# Redesigning a minibinder against molybdopterin synthase

Our target is the catalytic subunit of a bacterial molybdopterin synthase.

Target sequence: MEWVATSRGSYHVDLTHDAIDLGALAAAVTDPSCGAIVLFVGTTREHNEGRRVVHLEYEAYEEMALSEMAKIAQAALERWTIHRIAIAHRLGTVPLGEASVVIAVSAPHRADGFSGARFAIDELKRTVPIWKKEIFEGGEVWIGLQGASPGSS

Starting binder: MSKEELKKKVREIIEEFFKDRPEQKALYNNFMEYIENAGKESLKELLKFAERMKKKYFGFDLLDY

Computed backbone of the complex, before any changes:
Amino acid sequence: MEWVATSRGSYHVDLTHDAIDLGALAAAVTDPSCGAIVLFVGTTREHNEGRRVVHLEYEAYEEMALSEMAKIAQAALERWTIHRIAIAHRLGTVPLGEASVVIAVSAPHRADGFSGARFAIDELKRTVPIWKKEIFEGGEVWIGLQGASPGSS
Amino acid sequence: MSKEELKKKVREIIEEFFKDRPEQKALYNNFMEYIENAGKESLKELLKFAERMKKKYFGFDLLDY
Repeated sequence: MEWVATSRGSYHVDLTHDAIDLGALAAAVTDPSCGAIVLFVGTTREHNEGRRVVHLEYEAYEEMALSEMAKIAQAALERWTIHRIAIAHRLGTVPLGEASVVIAVSAPHRADGFSGARFAIDELKRTVPIWKKEIFEGGEVWIGLQGASPGSS
Repeated sequence: MSKEELKKKVREIIEEFFKDRPEQKALYNNFMEYIENAGKESLKELLKFAERMKKKYFGFDLLDY
């Protein structure tokens, strides 16, 4: 696990096709100077829009996604008193109930921990080129038209 | 294909993808900045990715945590 040190704290960002190890991330941000560890875990919901989801698929433009995730982590460290922040996102097939994303933040005090974690997930959703596709029960894939119009086919 | 031809082609696909997604303006701006500063090999990889997105009729959505 590689950490990038800054003058304000350190961060780790990762894109992985493997299951995210929650315990490892929590342990990696632990420090005696910190009274709080905050974890955000994004997981697959069983139902969406009345249909039962079986799993999610995630794609990313990986080099840009990692760069943008690093910027988010750096911004969090600049804005709040945070010891460590980790952002890990899983790509490929993510089974129902498993984590798609984990953000782990350690801070001396809980307010900065919550603020950093909230900021990180909100910015990841807004600025990072990661997309999901929901696979539904019944053998059908939910397909939306993107970049197509009825007159272009 | 030259670096400038790659930039133009990639920019066109990305612009088309985002034209109906105004809520994703921050991501669009990040892509445009990336394209302007990318080397030729990075542009080739982005073109492959953009063409894959364009070809698929997928329910790929915004992150939703």

Every structure and outcome we discuss is computed, and none comes from an experiment.

## Tyr34→Phe

We begin with Tyr34→Phe, which scores below the starting design, our first reference. In the binder's second helix, Tyr34 lies against target Tyr61 and Met64 and hydrogen-bonds to Tyr61. Phenylalanine keeps that packing and adds target Glu63, but the pose shifts. Losing the hydroxyl, and its bond, may be the cost.

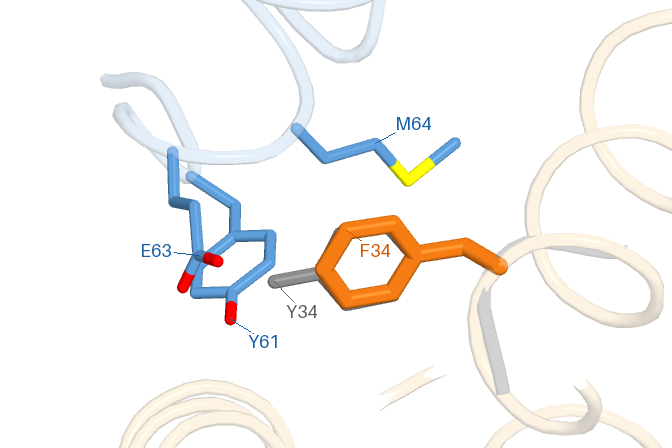
Tyr34→Phe beside target Tyr61, Glu63 and Met64, with the old binder overlaid on the new pose, the old side chain gray, the new one orange and target residues blue. Throughout, dashed lines are the polar contacts of just the one model drawn; the description keeps to bonds found in a majority of the models.

## Ser42→Lys + Phe58→Leu

With Ser42→Lys + Phe58→Leu, the modelled interface deteriorates. In the third helix, lysine keeps serine's backbone hydrogen bond to target Tyr61 and adds a salt bridge to Glu63. Binder position 58, in the C-terminal tail, has no stable contact either way. The pose moves, but the contacts do not explain the loss.

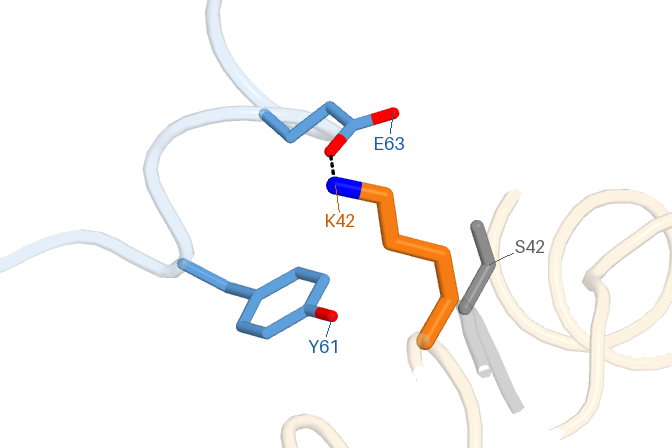
Ser42→Lys beside target Tyr61 and Glu63.

## Phe17→Leu

Phe17→Leu is predicted to be neutral. This first-helix phenylalanine only grazes target Trp131, and leucine makes no lasting contact, so there seems little to lose.

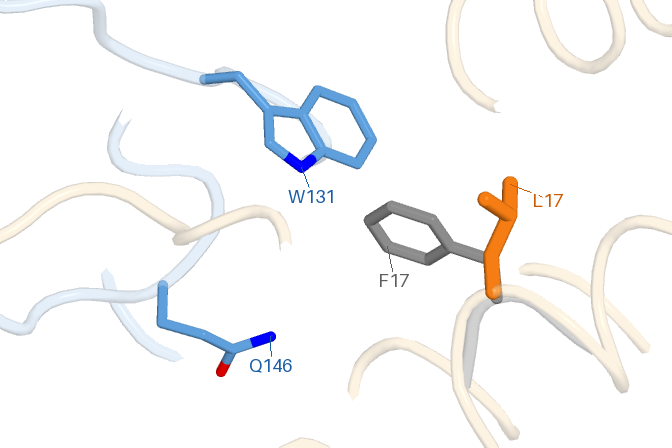
Phe17→Leu with target Trp131 and Gln146.

## Leu63→Trp

Leu63→Trp scores about level with the reference. The tail leucine has no settled partner, while the larger tryptophan reaches target Ile143 in a shifted pose. So an extra contact need not bring a gain.

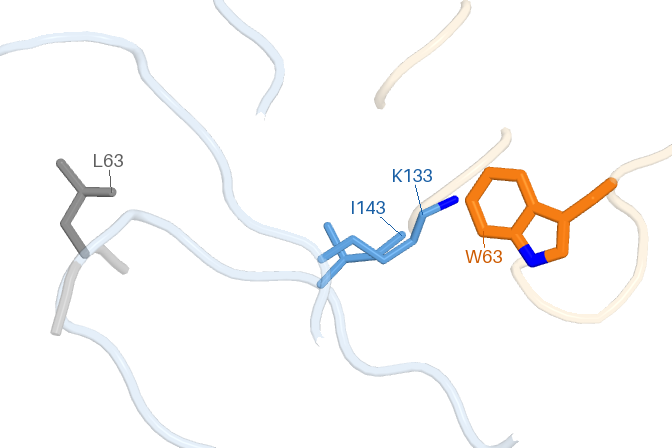
Leu63→Trp near target Lys133 and Ile143, with the old binder overlaid.

## Ala26→Pro + Phe58→Glu

Ala26→Pro + Phe58→Glu leaves predicted affinity essentially unchanged. In the second helix, proline rests against target Arg126 as alanine does, and binder position 58 still finds no partner.

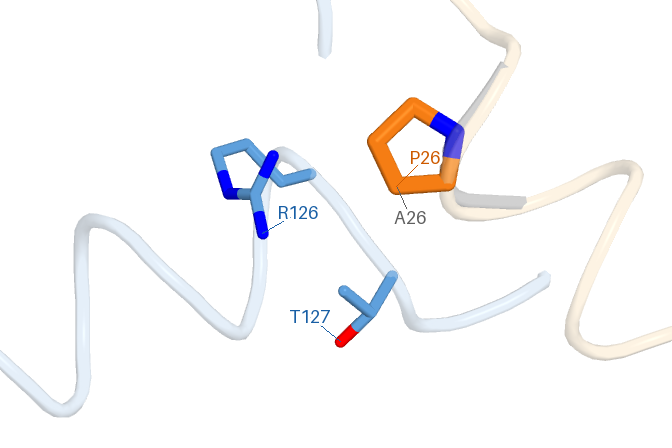
Ala26→Pro near target Arg126 and Thr127, with the old binder overlaid.

## Tyr57→Leu + Phe58→Gln + Tyr65→Gln

The predicted effect of Tyr57→Leu + Phe58→Gln + Tyr65→Gln is neutral. Binder position 57 loses a faint touch on target Ile143 and Gly144, and the other two hold no contact before or after. At this stage, these tail rings appear dispensable.

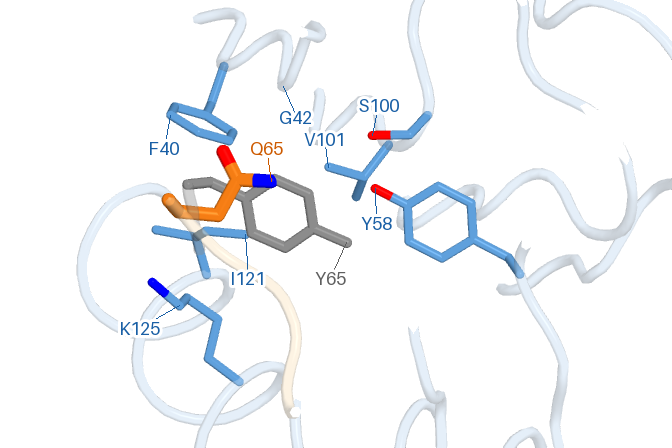
Tyr65→Gln with target Phe40, Val101, Ile121 and Lys125.

## Leu63→Tyr + Tyr65→Phe

With Leu63→Tyr + Tyr65→Phe, the modelled interface holds level. Neither position engages the target consistently, old or new. The pose shifts, bringing binder Lys56 against target Ile143 and giving binder Tyr57 a hydrogen bond to target Trp131, without net benefit.

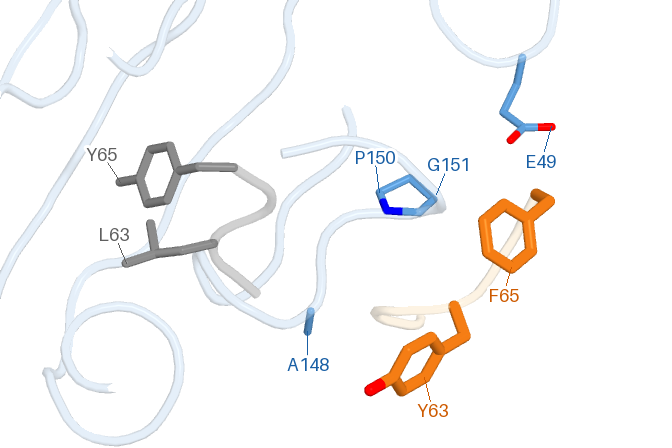
Leu63→Tyr + Tyr65→Phe with target Glu49, Ala148 and Pro150, the old binder overlaid.

## Ser42→Val + Leu63→Val

Ser42→Val + Leu63→Val is predicted to be deleterious. In the reference, binder Ser42 bonds through its backbone to target Tyr61, and Leu63 is unengaged. The variant has no reliable pose, so we cannot trace the loss to particular contacts.

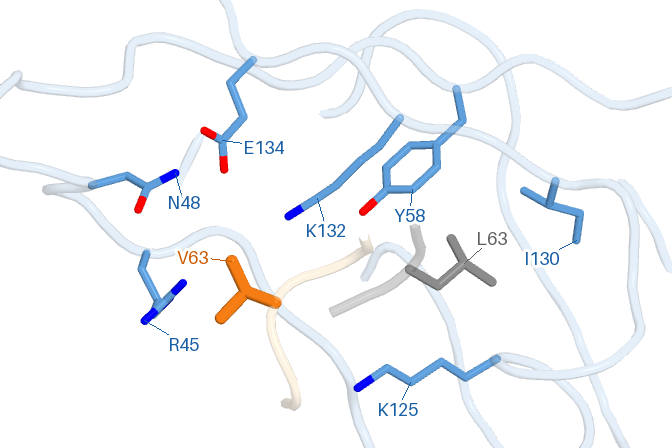
Leu63→Val laid onto the earlier pose, near target Tyr58, Lys125 and Ile130.

## Tyr34→Thr + Asp61→Tyr + Leu63→His

Predicted affinity decreases with Tyr34→Thr + Asp61→Tyr + Leu63→His. Threonine removes the ring that meets target Tyr61 and Met64, whereas the two tail positions have no stable contacts to lose. We may suspect the ring, but three residues change and the binder's placement becomes uncertain.

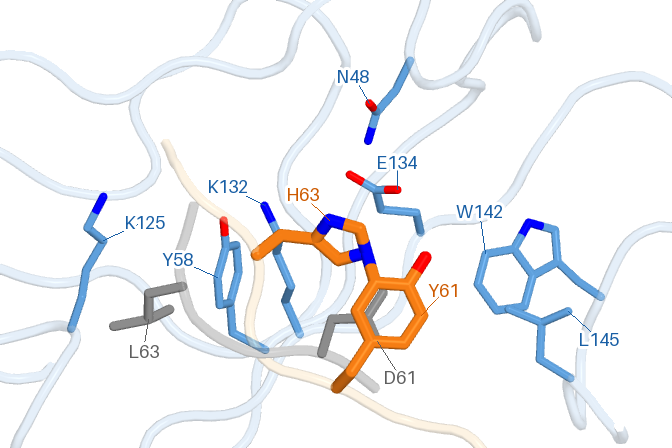
Asp61→Tyr + Leu63→His with target Tyr58, Lys125 and Lys132.

## Asn30→Ala + Gly59→Asn

With Asn30→Ala + Gly59→Asn, the modelled interface improves, and this becomes our reference. Asn30, in the second helix, hydrogen-bonds to target Glu68 and the Thr127 backbone. Alanine merely brushes them and Met64, while the tail's new Asn59 skims target Ile143 and Gly144.

Now look elsewhere. Binder Leu27 trades packing against target Val128 for a backbone-to-backbone bond with Arg126. Binder Leu46 gains a backbone bond to target Tyr61, and binder Leu63 reaches target His89. Perhaps a smaller residue lets the helix settle better, though neither replacement is tested alone.

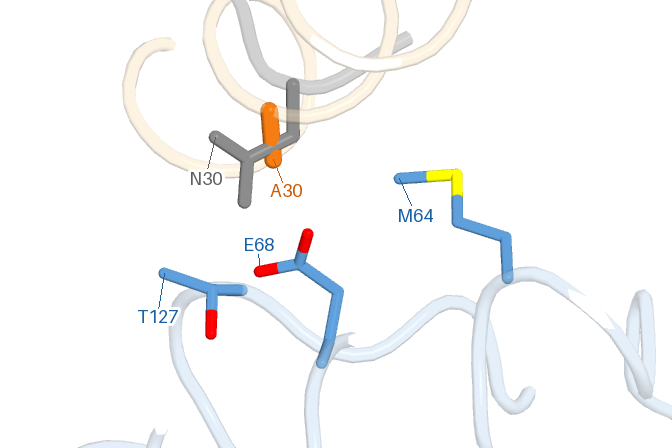
Asn30→Ala beside target Met64, Glu68 and Thr127.

## Tyr34→Val + Asp61→Thr

Tyr34→Val + Asp61→Thr scores far below the reference. Binder Tyr34 now hydrogen-bonds to target Tyr61 and Glu63 and lies against both, plus Met64. Valine retains only Met64, and binder Ser42 and Leu46 also lose their bonds to this patch. Binder position 61 now pairs its backbone with target Lys132, and threonine preserves that, so the missing ring is the likelier cause.

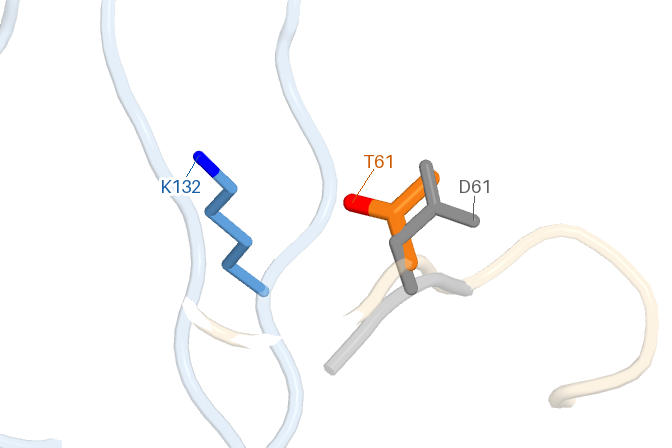
Asp61→Thr beside target Lys132.

## Leu62→Arg

Leu62→Arg is predicted to be beneficial, and we carry it forward. The tail leucine hardly reaches target Trp131 and Lys132. Arginine lies against Trp131 and hydrogen-bonds to the target backbone at Lys125, Val128 and Ile130. Its guanidinium group can donate to several carbonyls at once, which plausibly outweighs binder Leu63 leaving target His89.

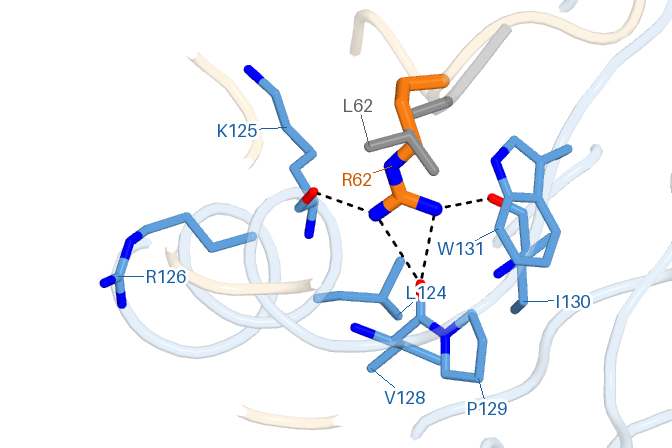
Leu62→Arg among target Lys125, Val128, Ile130 and Trp131.

## Ala30→Leu + Asp64→Val

The predicted effect of Ala30→Leu + Asp64→Val is strongly negative. Leucine presses on target Glu68 and Thr127, which alanine only brushes. The pose shifts, and despite some new contacts, binder Leu27 loses its bond to target Arg126. Meanwhile, valine forfeits the salt bridges that Asp64 now makes with target Arg45 and Lys132. Crowding, lost charge or both could be responsible.

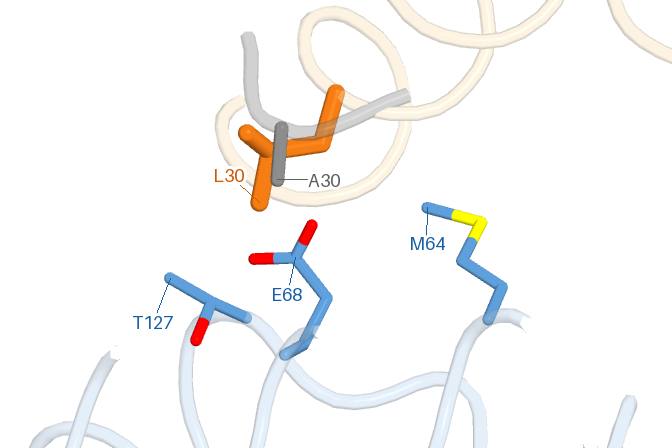
Ala30→Leu beside target Met64, Glu68 and Thr127.

## Glu33→Trp + Tyr65→Trp

Predicted affinity decreases sharply with Glu33→Trp + Tyr65→Trp. Binder position 33, in the second helix, only grazes target Lys71 either way. Tyr65, however, now occupies a pocket formed by target Phe40, Gly42, Ser100, Val101, Ile121 and Lys125, with hydrogen bonds to His89 and Lys125. Tryptophan holds none of this, the pose moves, and binder Phe60 loses contacts too. The larger ring probably does not fit.

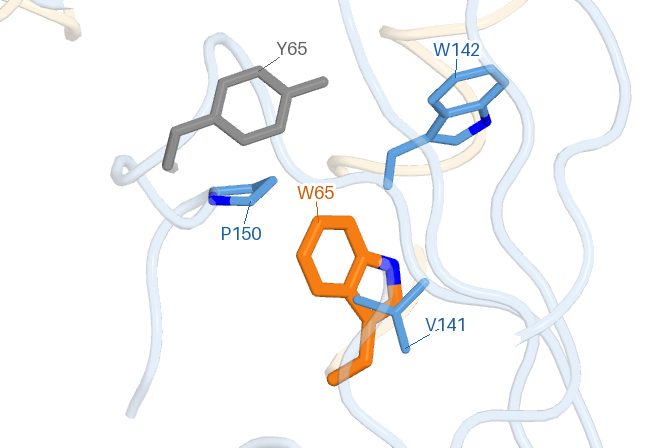
Tyr65→Trp with target Val141, Trp142 and Pro150, the old binder overlaid.

## Tyr34→Phe + Glu45→Ser + Phe60→Trp

Predicted affinity increases with Tyr34→Phe + Glu45→Ser + Phe60→Trp, and all three enter the reference. In the tail, Trp60 keeps phenylalanine's contacts with target Glu59, Trp131, Lys132 and Lys133 and extends to Glu57 and Tyr58. Binder Lys56 gains a salt bridge to target Glu59.

Phe34 gives up tyrosine's hydrogen bonds but covers target Tyr61, Glu63 and Met64. In the third helix, Ser45 bonds to that same Tyr61, which glutamate scarcely touches. Recall that Phe34 alone is unfavorable in our first step, so its companions or the changed background may compensate.

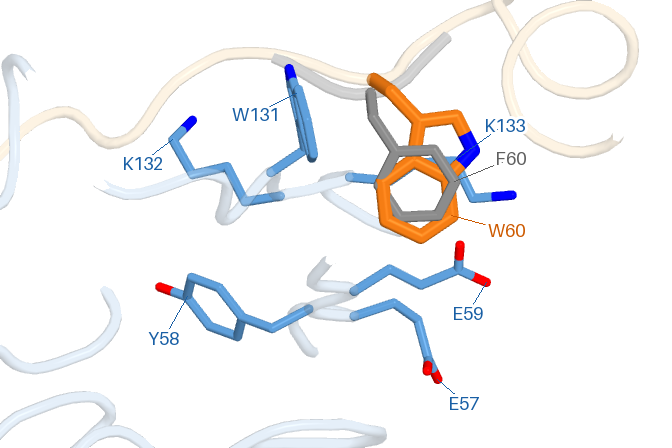
Phe60→Trp among target Glu57, Tyr58, Glu59 and Trp131.

## Ala26→Gly + Glu41→Lys + Asp61→Ser

Ala26→Gly + Glu41→Lys + Asp61→Ser scores alongside the reference, which we keep. Glycine loosens the contact with target Arg126, and binder position 41 remains unengaged. Serine preserves the backbone pairing with target Lys132, a bond that needs no particular side chain.

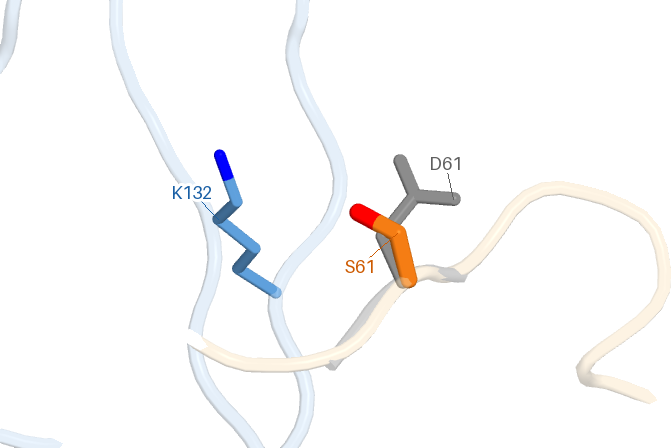
Asp61→Ser beside target Lys132.

## Phe34→Val + Tyr65→Ile

With Phe34→Val + Tyr65→Ile, the modelled interface deteriorates severely. Valine keeps only target Met64, and binder Ser42 loses its bonds to target Tyr61 and Glu63. Isoleucine still touches target Phe40, Val101 and Ile121, but fills less of the pocket and lacks tyrosine's hydrogen bonds. Both losses may contribute.

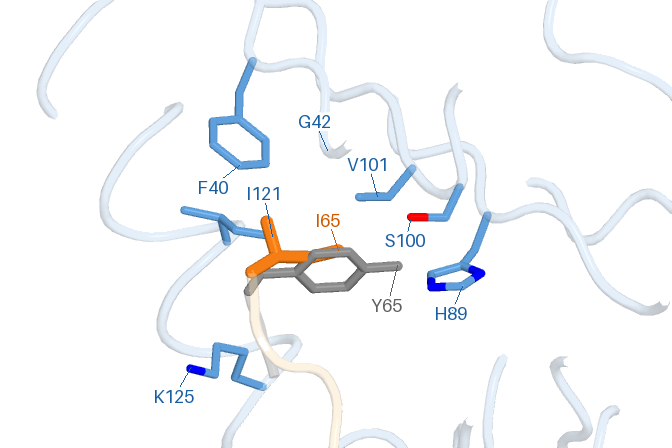
Tyr65→Ile among target Phe40, His89, Val101 and Ile121.

## Ala26→Gly + Asn59→Glu + Asp61→Ser

Ala26→Gly + Asn59→Glu + Asp61→Ser is predicted to be neutral and is not retained. Glycine again eases off target Arg126, and serine maintains the bond to Lys132. Glutamate keeps asparagine's packing against target Lys133 and adds a salt bridge, with no evident benefit.

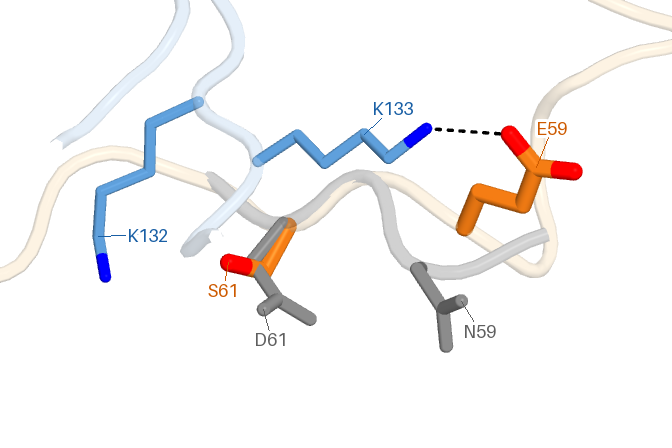
Asn59→Glu + Asp61→Ser beside target Lys132 and Lys133.

## Phe34→Asp

Phe34→Asp has a strongly negative predicted effect. Aspartate retains target Met64 but loses Tyr61 and Glu63, and binder Ser42 loses its backbone bond to target Tyr61. This step isolates position 34. Repulsion from target Glu63 may matter, but the threonine and valine variants suggest a shared problem, the absence of a ring.

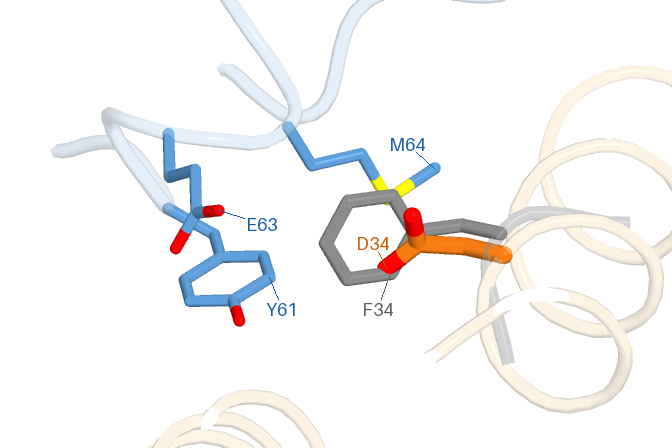
Phe34→Asp beside target Tyr61, Glu63 and Met64.

## What this target wants from a binder

Our best design carries Asn30→Ala + Tyr34→Phe + Glu45→Ser + Gly59→Asn + Phe60→Trp + Leu62→Arg. It scores far above the start, with a confidently predicted interface.

Final binder: MSKEELKKKVREIIEEFFKDRPEQKALYNAFMEFIENAGKESLKSLLKFAERMKKKYFNWDRLDY

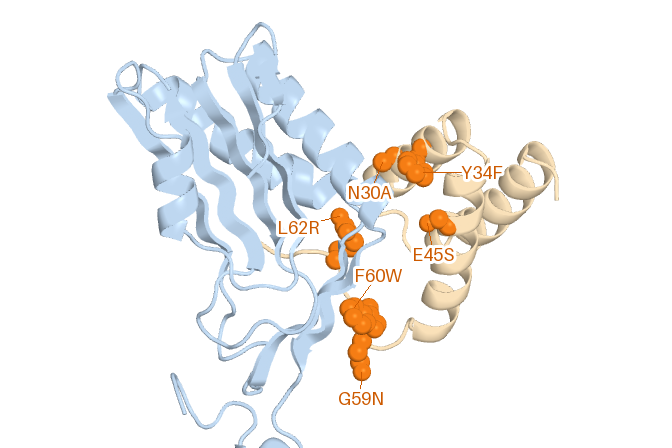
The final complex, with the target pale blue, the binder pale orange and the replaced side chains as orange spheres.

On the binder's helices, the predictions favor an aromatic ring at 34 and small polar residues at 42 and 45, all around target Tyr61. Hydrophobic Leu27, Phe31, Phe49 and Met53 cover target Trp131, while binder Arg52 and Lys56 pair with target Glu59. Position 30 appears best kept small.

In the tail, they favor a broad aromatic at 60, arginine at 62 to bond with the target backbone, and tyrosine at 65 in the pocket by target His89. Leu63 and Asp64 add packing, while position 61 contributes through its backbone and tolerates serine. Among the gains, only Arg62 is isolated, so the other preferences are less certain.

The predictions argue against short side chains at 34 and, from combined replacements, against bulk at 30, lysine or valine at 42, and losing Asp64 or Tyr65 once the tail is seated.